The target is the transcription factor Pcc1 from Methanobrevibacter.

Target sequence: MNVDSPLESIKSDIAIEFENQKQAKIIYESIILEFETAPDYRSSMSLTLDEYRILIRIDAEDSTSFRASVNSAIKWIKLSLEINNLTI

Starting nanobody, numbered sequentially along the chain: QVQLQESGGGLVQAGGSLRLSCTTSGFTFPIIISSWFRQAPGEEREFVGAIRGYSGRTDYADSVKGRFTISRDNAKNTFYLQMNSLKTEDTAVYYCAALTQWTTNYRRPEEYDYWGQGTQVTVSS

The predicted pose of the binder on its target:
């Protein structure tokens, strides 16, 4: 028998560091456009570019929303890295 | 030094129109979200609408949908609030605000570090 989680929310700060500012900026701009055009958000999210790092904050009400938000962010980062490798 | 300056406020009859402008200067980072808020006497600041810096997609509070339109002119570092079919309930001080980071929480005034001084809009019956 599963016991209901006592969690009210899941908060996560994810930092992704890149080799240089140019790469970080290219990836950030790709991700932000995807987030700007996405129709629905199940979590509170923010994206900040800090020199060589992309900082992602996620505040989700439950684990399902959290997983969806993290998976979306990771998917777009992976795709952007693949594209960036083709254009270097 | 970062500045936002509203203009275009004033007195207008109910059913009338006004266009507010917000001129920005001094930003060293791109503005990611440009927004309008308003505050009536004795109330907290209320989200009116926003325009996203990359896509240009807009979002509006339900109370103003279909009546207000946000647009921007990047060459002039200015964004606008076109207010049509004004109601007495629209009477407030209107503030422009800007975010230099992206957030899903752009409707919350607490997320904003950059604000204009405000311009009074008064809608008479």
């Amino acid at each position: 028998m599963n016991v209901d989680s006592p969690l009210e929310s899941i908060k996560s700060d994810i930092a992704i560091e890149f080799e240089n500012q140019k790469q970080a900026k290219i990836i950030y701009e790709s991700i932000i456009l995807e987030f700007e055009t996405a129709p629905d958000y199940r979590s509170s999210m923010s994206l900040t570019l800090d020199e060589y790092r992309i900082l992602i904050r996620i505040d989700a009400e439950d684990s399902t929303s959290f997983r969806a938000s993290v998976n979306s962010a990771i998917k777009w980062i992976k795709l952007s890295l693949e594209i960036n490798n083709l254009t270097i | 030094q970062v500045q936002l300056q509203e203009s275009g406020g004033g007195l207008v009859q109910a059913g009338g129109s006004l266009r507010l402008s917000c001129t920005t200067s001094g930003f060293t980072f791109p503005i990611i979200i440009s927004s309008w808020f308003r505050q009536a006497p004795g109330e907290e600041r209320e989200f009116v609408g926003a325009i996203r810096g990359y896509s240009g997609r807009t979002d509006y509070a339900d109370s103003v949908k279909g009546r207000f339109t946000i647009s921007r002119d990047n060459a002039k570092n200015t964004f606008y609030l076109q207010m049509n079919s004004l109601k007495t309930e629209d009477t407030a001080v209107y503030y422009c605000a800007a975010l230099t980071q992206w957030t899903t929480n752009y409707r919350r005034p607490e997320e904003y570090d950059y604000w204009g001084q405000g311009t009074q809009v008064t809608v008479s019956s």

All structures and binding effects here come from computational prediction, not from measurements at the bench.

Does W102D, in the binder's CDR3 loop, compromise recognition of the target? Yes, predicted recognition is compromised. A large aromatic ring gives way to a small acid, but neither design has a reliable pose, so contacts cannot tell us why. The starting design remains the current lead.

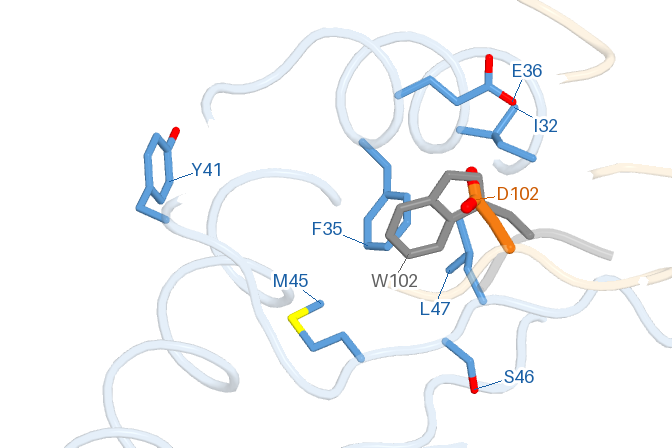
W102D, with the old side chain in gray, the new in orange, and target residues including I32, F35 and L47 in blue. These views use one predicted model apiece and draw its polar contacts as dashes; the text follows the consensus of the predictions, so the two can differ.

Would you keep the T104Y variant, also in CDR3, or drop it? Drop it; modelled binding suffers. Tyrosine is much bulkier than threonine, though with both poses uncertain we cannot point to a cause.

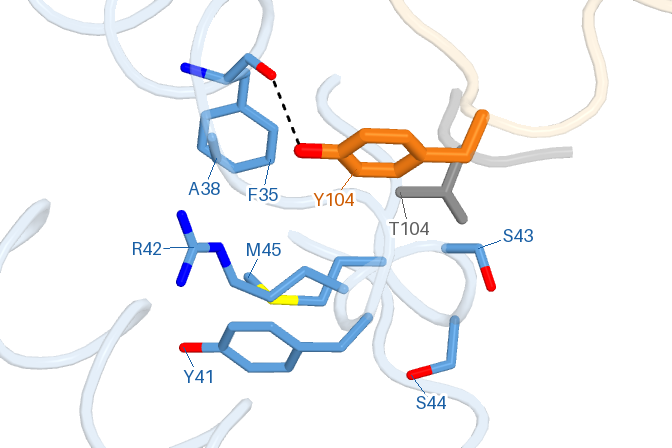
T104Y beside target residues including Y41, S44 and M45.

Does the neighbouring edit T103F confer improved recognition? No, predicted recognition worsens. A small polar side chain becomes a greasy ring, and there is still no dependable pose to interpret.

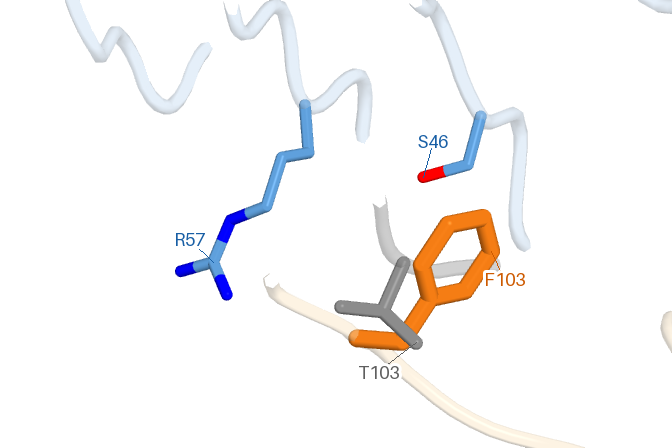
T103F near target S46 and R57, with the old binder laid onto the new pose.

After R57I, in the binder's CDR2, does binding go down? No, it is predicted to rise sharply, and this variant becomes the current lead. The nanobody now takes a well-defined pose, with its I57 resting against T37 on a target helix. A compact nonpolar side chain probably suits threonine's methyl group better than a long, charged arginine does.

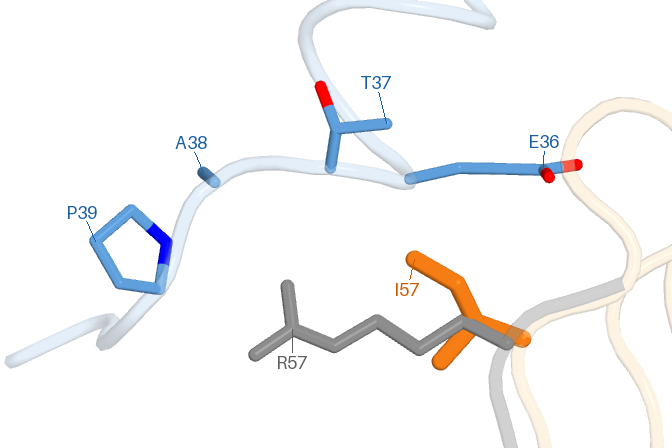
R57I with target E36, T37, A38 and P39.

How would you sum up the effect of R52F, also in CDR2? Essentially unaltered binding in the prediction, so the current lead stands. Binder R52 lies against target E36 and hydrogen-bonds to its backbone, whereas phenylalanine keeps only the packing. New hydrogen bonds may offset that loss, linking binder G53, T103 and Y106 to target E36, M45 and Y41, respectively.

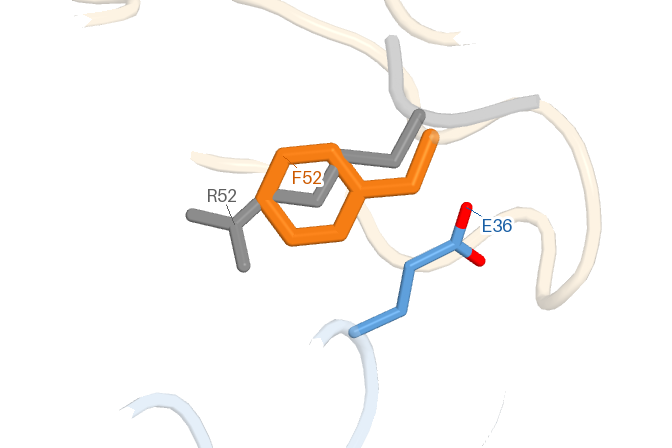
R52F beside target E36.

Does T104I compromise recognition? Yes, severely, according to the prediction. In the current lead, T104 nestles against target Y41 and M45, and both its backbone and its hydroxyl hydrogen-bond to the M45 backbone. Isoleucine is larger and has no hydroxyl, either of which might explain why the pose becomes unreliable.

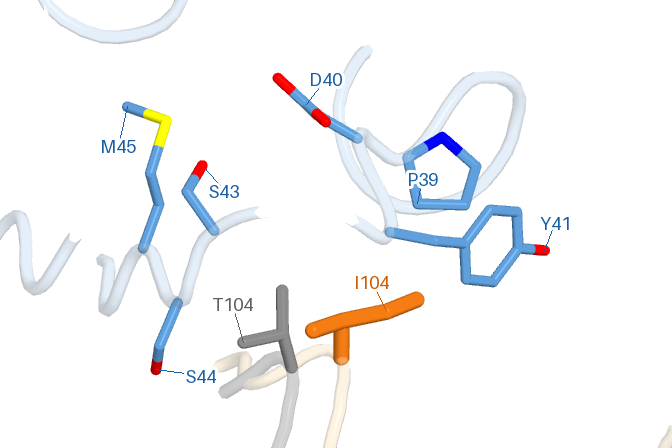
T104I among target residues including Y41, S43 and M45.

Would you keep or drop Q101Y, in CDR3? Keep it; computed binding improves, and the edit joins R57I in the current lead. Glutamine hydrogen-bonds to target T48, while tyrosine lies across both S46 and T48. Alternate residues of a strand point the same way, so a broad ring covering the pair may be worth more than the hydrogen bond.

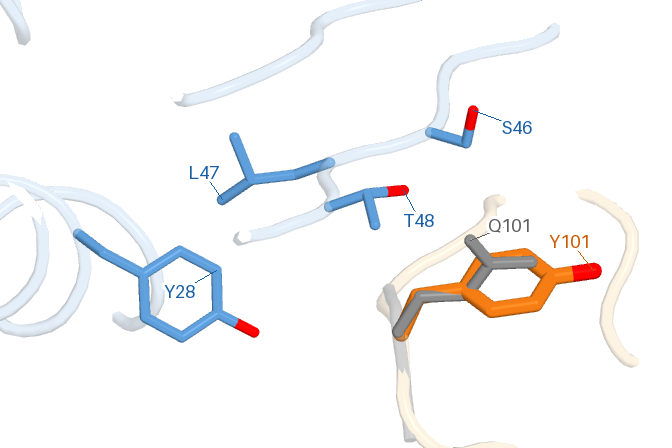
Q101Y with target Y28, S46, L47 and T48.

Does I57S confer improved recognition? No, modelled recognition worsens. Isoleucine's contact with target T37 disappears, and serine only grazes E36. Binder R52 also loses its hydrogen bond to the E36 backbone. Serine seems too small and polar to fill this spot.

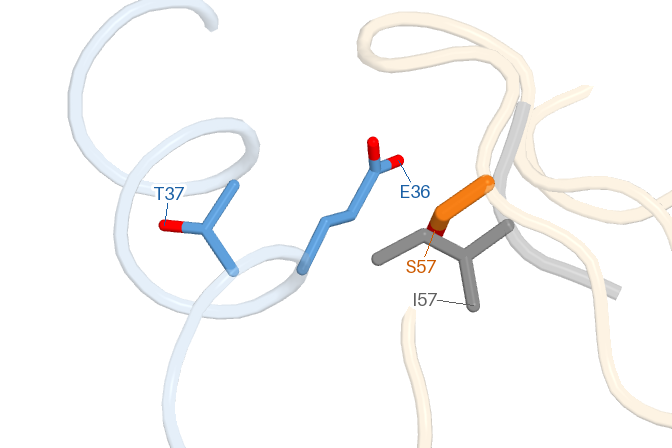
I57S near target E36 and T37.

Does binding fall after W102T? Yes, predicted binding falls steeply. The binder's tryptophan touches I32, F35 and E36 on the target helix and L47 on the strand, and its backbone hydrogen-bonds to that of L47. With threonine, no trustworthy pose remains, plausibly because so short a side chain cannot bridge helix and strand.

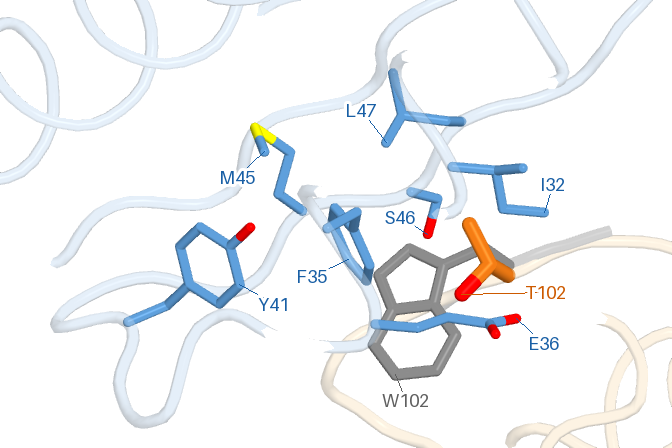
W102T with target residues including I32, F35, E36 and L47.

What, in brief, does T104V do? It greatly reduces computed binding. Threonine's hold on target Y41 and M45 gives way to an uncertain pose. Valine has nearly the same shape, with a methyl in place of the hydroxyl, so the likely loss is that hydroxyl's hydrogen bond to the M45 backbone.

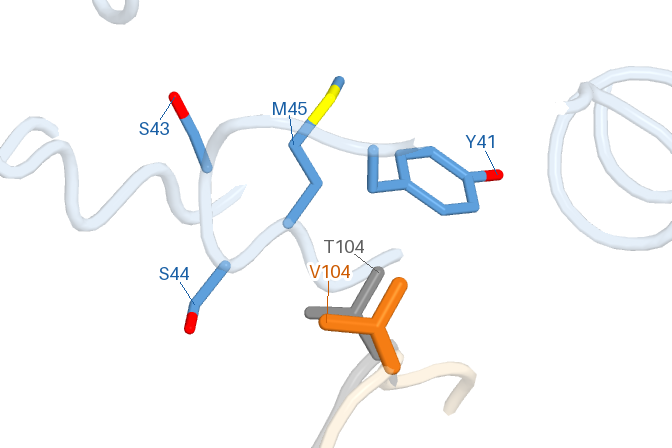
T104V beside target Y41, S43, S44 and M45.

Is recognition compromised by R52L? Yes, it is predicted to weaken. Leucine still touches target E36 but cannot make arginine's hydrogen bond, and a new one from binder T103 to target S46 does not rescue it. Phenylalanine gives up the same bond at no evident cost, so that loss alone does not explain the result.

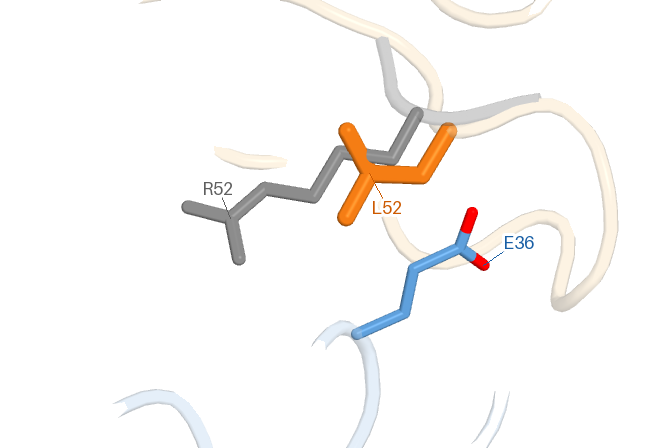
R52L next to target E36.

Should we keep Y101R or drop it? Drop it; modelled binding suffers badly. Arginine retains tyrosine's contact with target T48 but not with S46, and binder N105 loses its hydrogen bond to target S44. A flexible, charged chain appears to be a poor substitute for a flat ring on this strand.

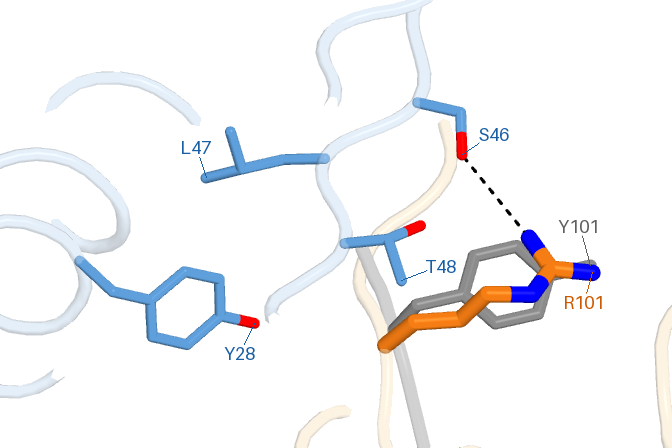
Y101R with target Y28, S46, L47 and T48.

Does T104F improve recognition? No, predicted recognition is far worse. Where threonine sits against target Y41 and bonds to the M45 backbone, phenylalanine leaves the binder without a credible placement. Its ring adds bulk and offers no hydroxyl, which fits the idea that this site needs a small polar group.

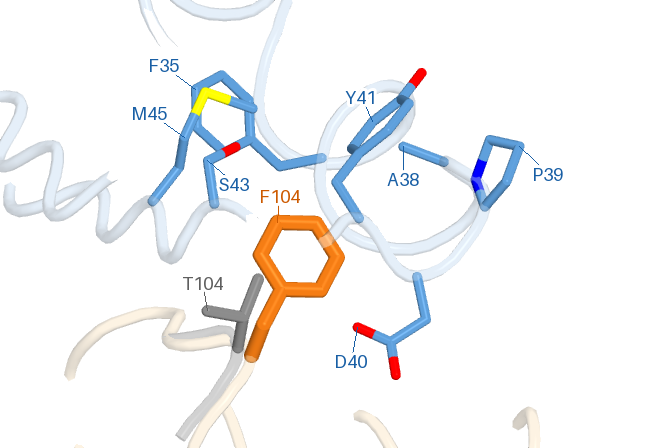
T104F among target residues including F35, Y41 and M45.

With R52N, does binding go down? Yes, computed binding declines, and the pose shifts. Asparagine leaves arginine's partner, target E36, to touch F35 and hydrogen-bond to the backbone of target I32. The binder's own I32, I33 and A50 find new contacts on the helix, but its Y54 and S55 lose their hydrogen bonds to E36, apparently an unfavorable trade.

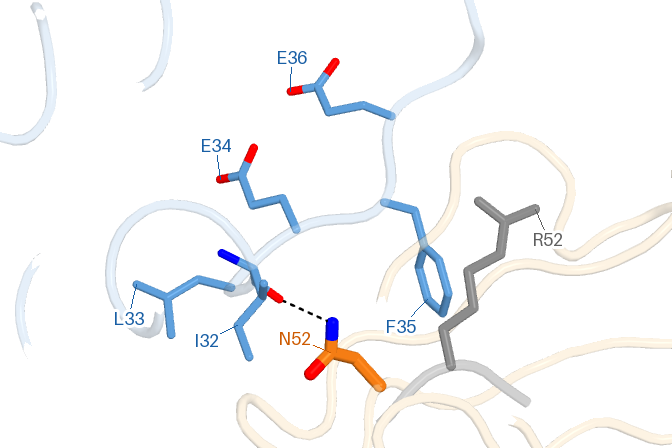
R52N with target I32, L33, E34, F35 and E36.

What is the consequence of Y101E? Reduced binding, as modelled. Glutamate reaches target T48 but gives up tyrosine's contact with S46. Binder T103 also comes away from target S46, and binder T104 from target Y41. Both charges fare worse than tyrosine here, suggesting that what matters is the ring's coverage of the strand.

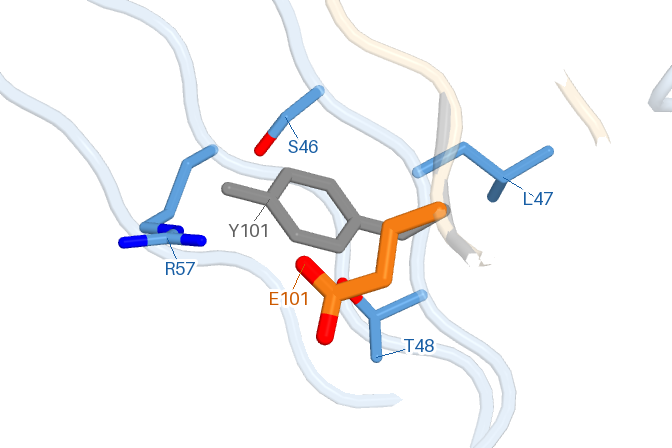
Y101E near target S46, L47, T48 and R57.

Does R52M compromise recognition? No, predicted recognition improves, and the current lead takes on this edit. Methionine stays against target E36 without arginine's hydrogen bond, while binder W102 gains contacts with target Y41, M45 and S46. Perhaps a slender, uncharged chain lets the interface settle in a way that branched leucine, rigid phenylalanine and short asparagine do not.

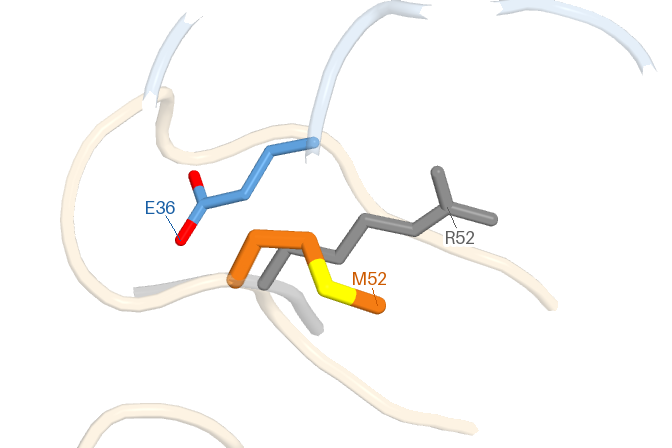
R52M beside target E36.

Would you keep the I57E variant or drop it? Drop it; expected binding suffers. Glutamate touches target T37 as isoleucine does, but the surroundings rearrange. Binder W102 loses target E36 and Y41 while picking up P39, and binder S55 no longer packs against E36. New contacts from binder Y54 to E36 and binder Y106 to Y41 do not compensate. A negative charge may be unwelcome so near the acidic E36.

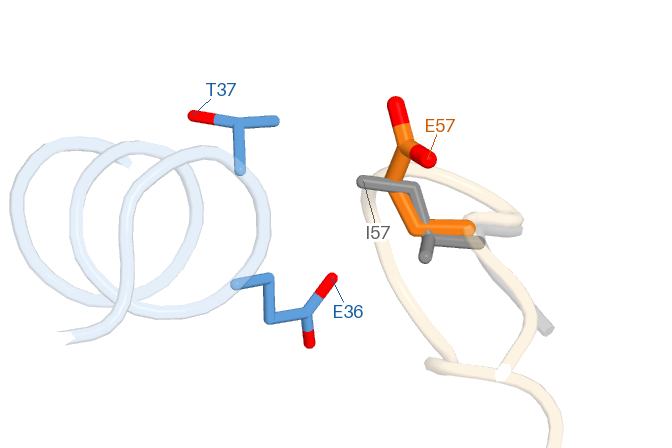
I57E with target E36 and T37.

Does T104G confer improved recognition? No, modelled recognition worsens greatly. Glycine preserves the backbone-to-backbone hydrogen bond with target M45, but threonine's hydroxyl bond and its packing against Y41 and M45 vanish. Binder W102 also loses target Y41 and S46, and binder N105 its bond to S44. Backbone pairing alone seems insufficient to hold the loop in place.

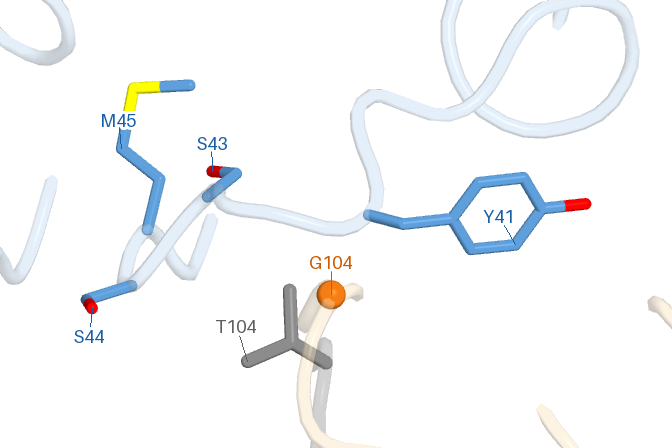
T104G beside target Y41, S43, S44 and M45.

The best design overall is R52M+I57 and Y101 on the starting framework, that is, R52M+R57I+Q101Y. It has a confidently modelled interface and is predicted to bind far better than the start.

Final sequence: QVQLQESGGGLVQAGGSLRLSCTTSGFTFPIIISSWFRQAPGEEREFVGAIMGYSGITDYADSVKGRFTISRDNAKNTFYLQMNSLKTEDTAVYYCAALTYWTTNYRRPEEYDYWGQGTQVTVSS

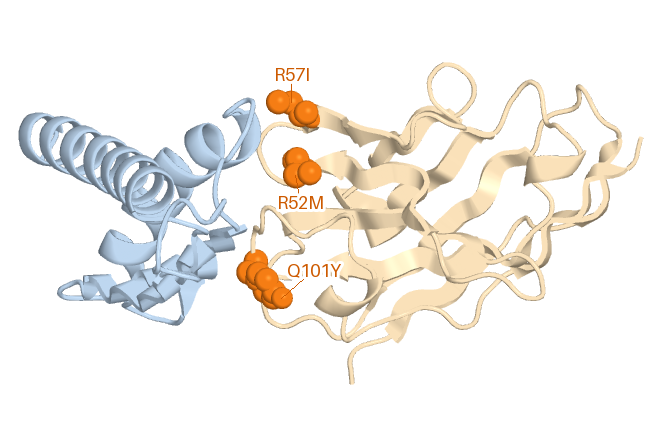
The whole final complex, with the target in pale blue, the binder in pale orange, and the side chains that differ from the start as orange spheres.

So what does Pcc1 want from a binder? Along the target strand from S44 to T48, the predictions favor a CDR3 that pairs backbone to backbone and presents an aromatic ring at 101, a tryptophan at 102 reaching across to the helix, and a threonine at 104 whose hydroxyl meets the target M45 backbone. Binder T103 and N105 add hydrogen bonds to the same strand.

On the target helix, they favor uncharged packing from CDR2: a flexible methionine at 52 against E36 and a compact, nonpolar isoleucine at 57 against T37. Between them, binder Y54 lies along the helix and joins S55 in hydrogen-bonding to E36.

They argue against shrinking binder W102, putting a charge at 57 or 101, or using serine at 57 or leucine or asparagine at 52. Most consistently, they favor leaving T104 alone, since every replacement tried there, even the look-alike valine, lowers predicted binding.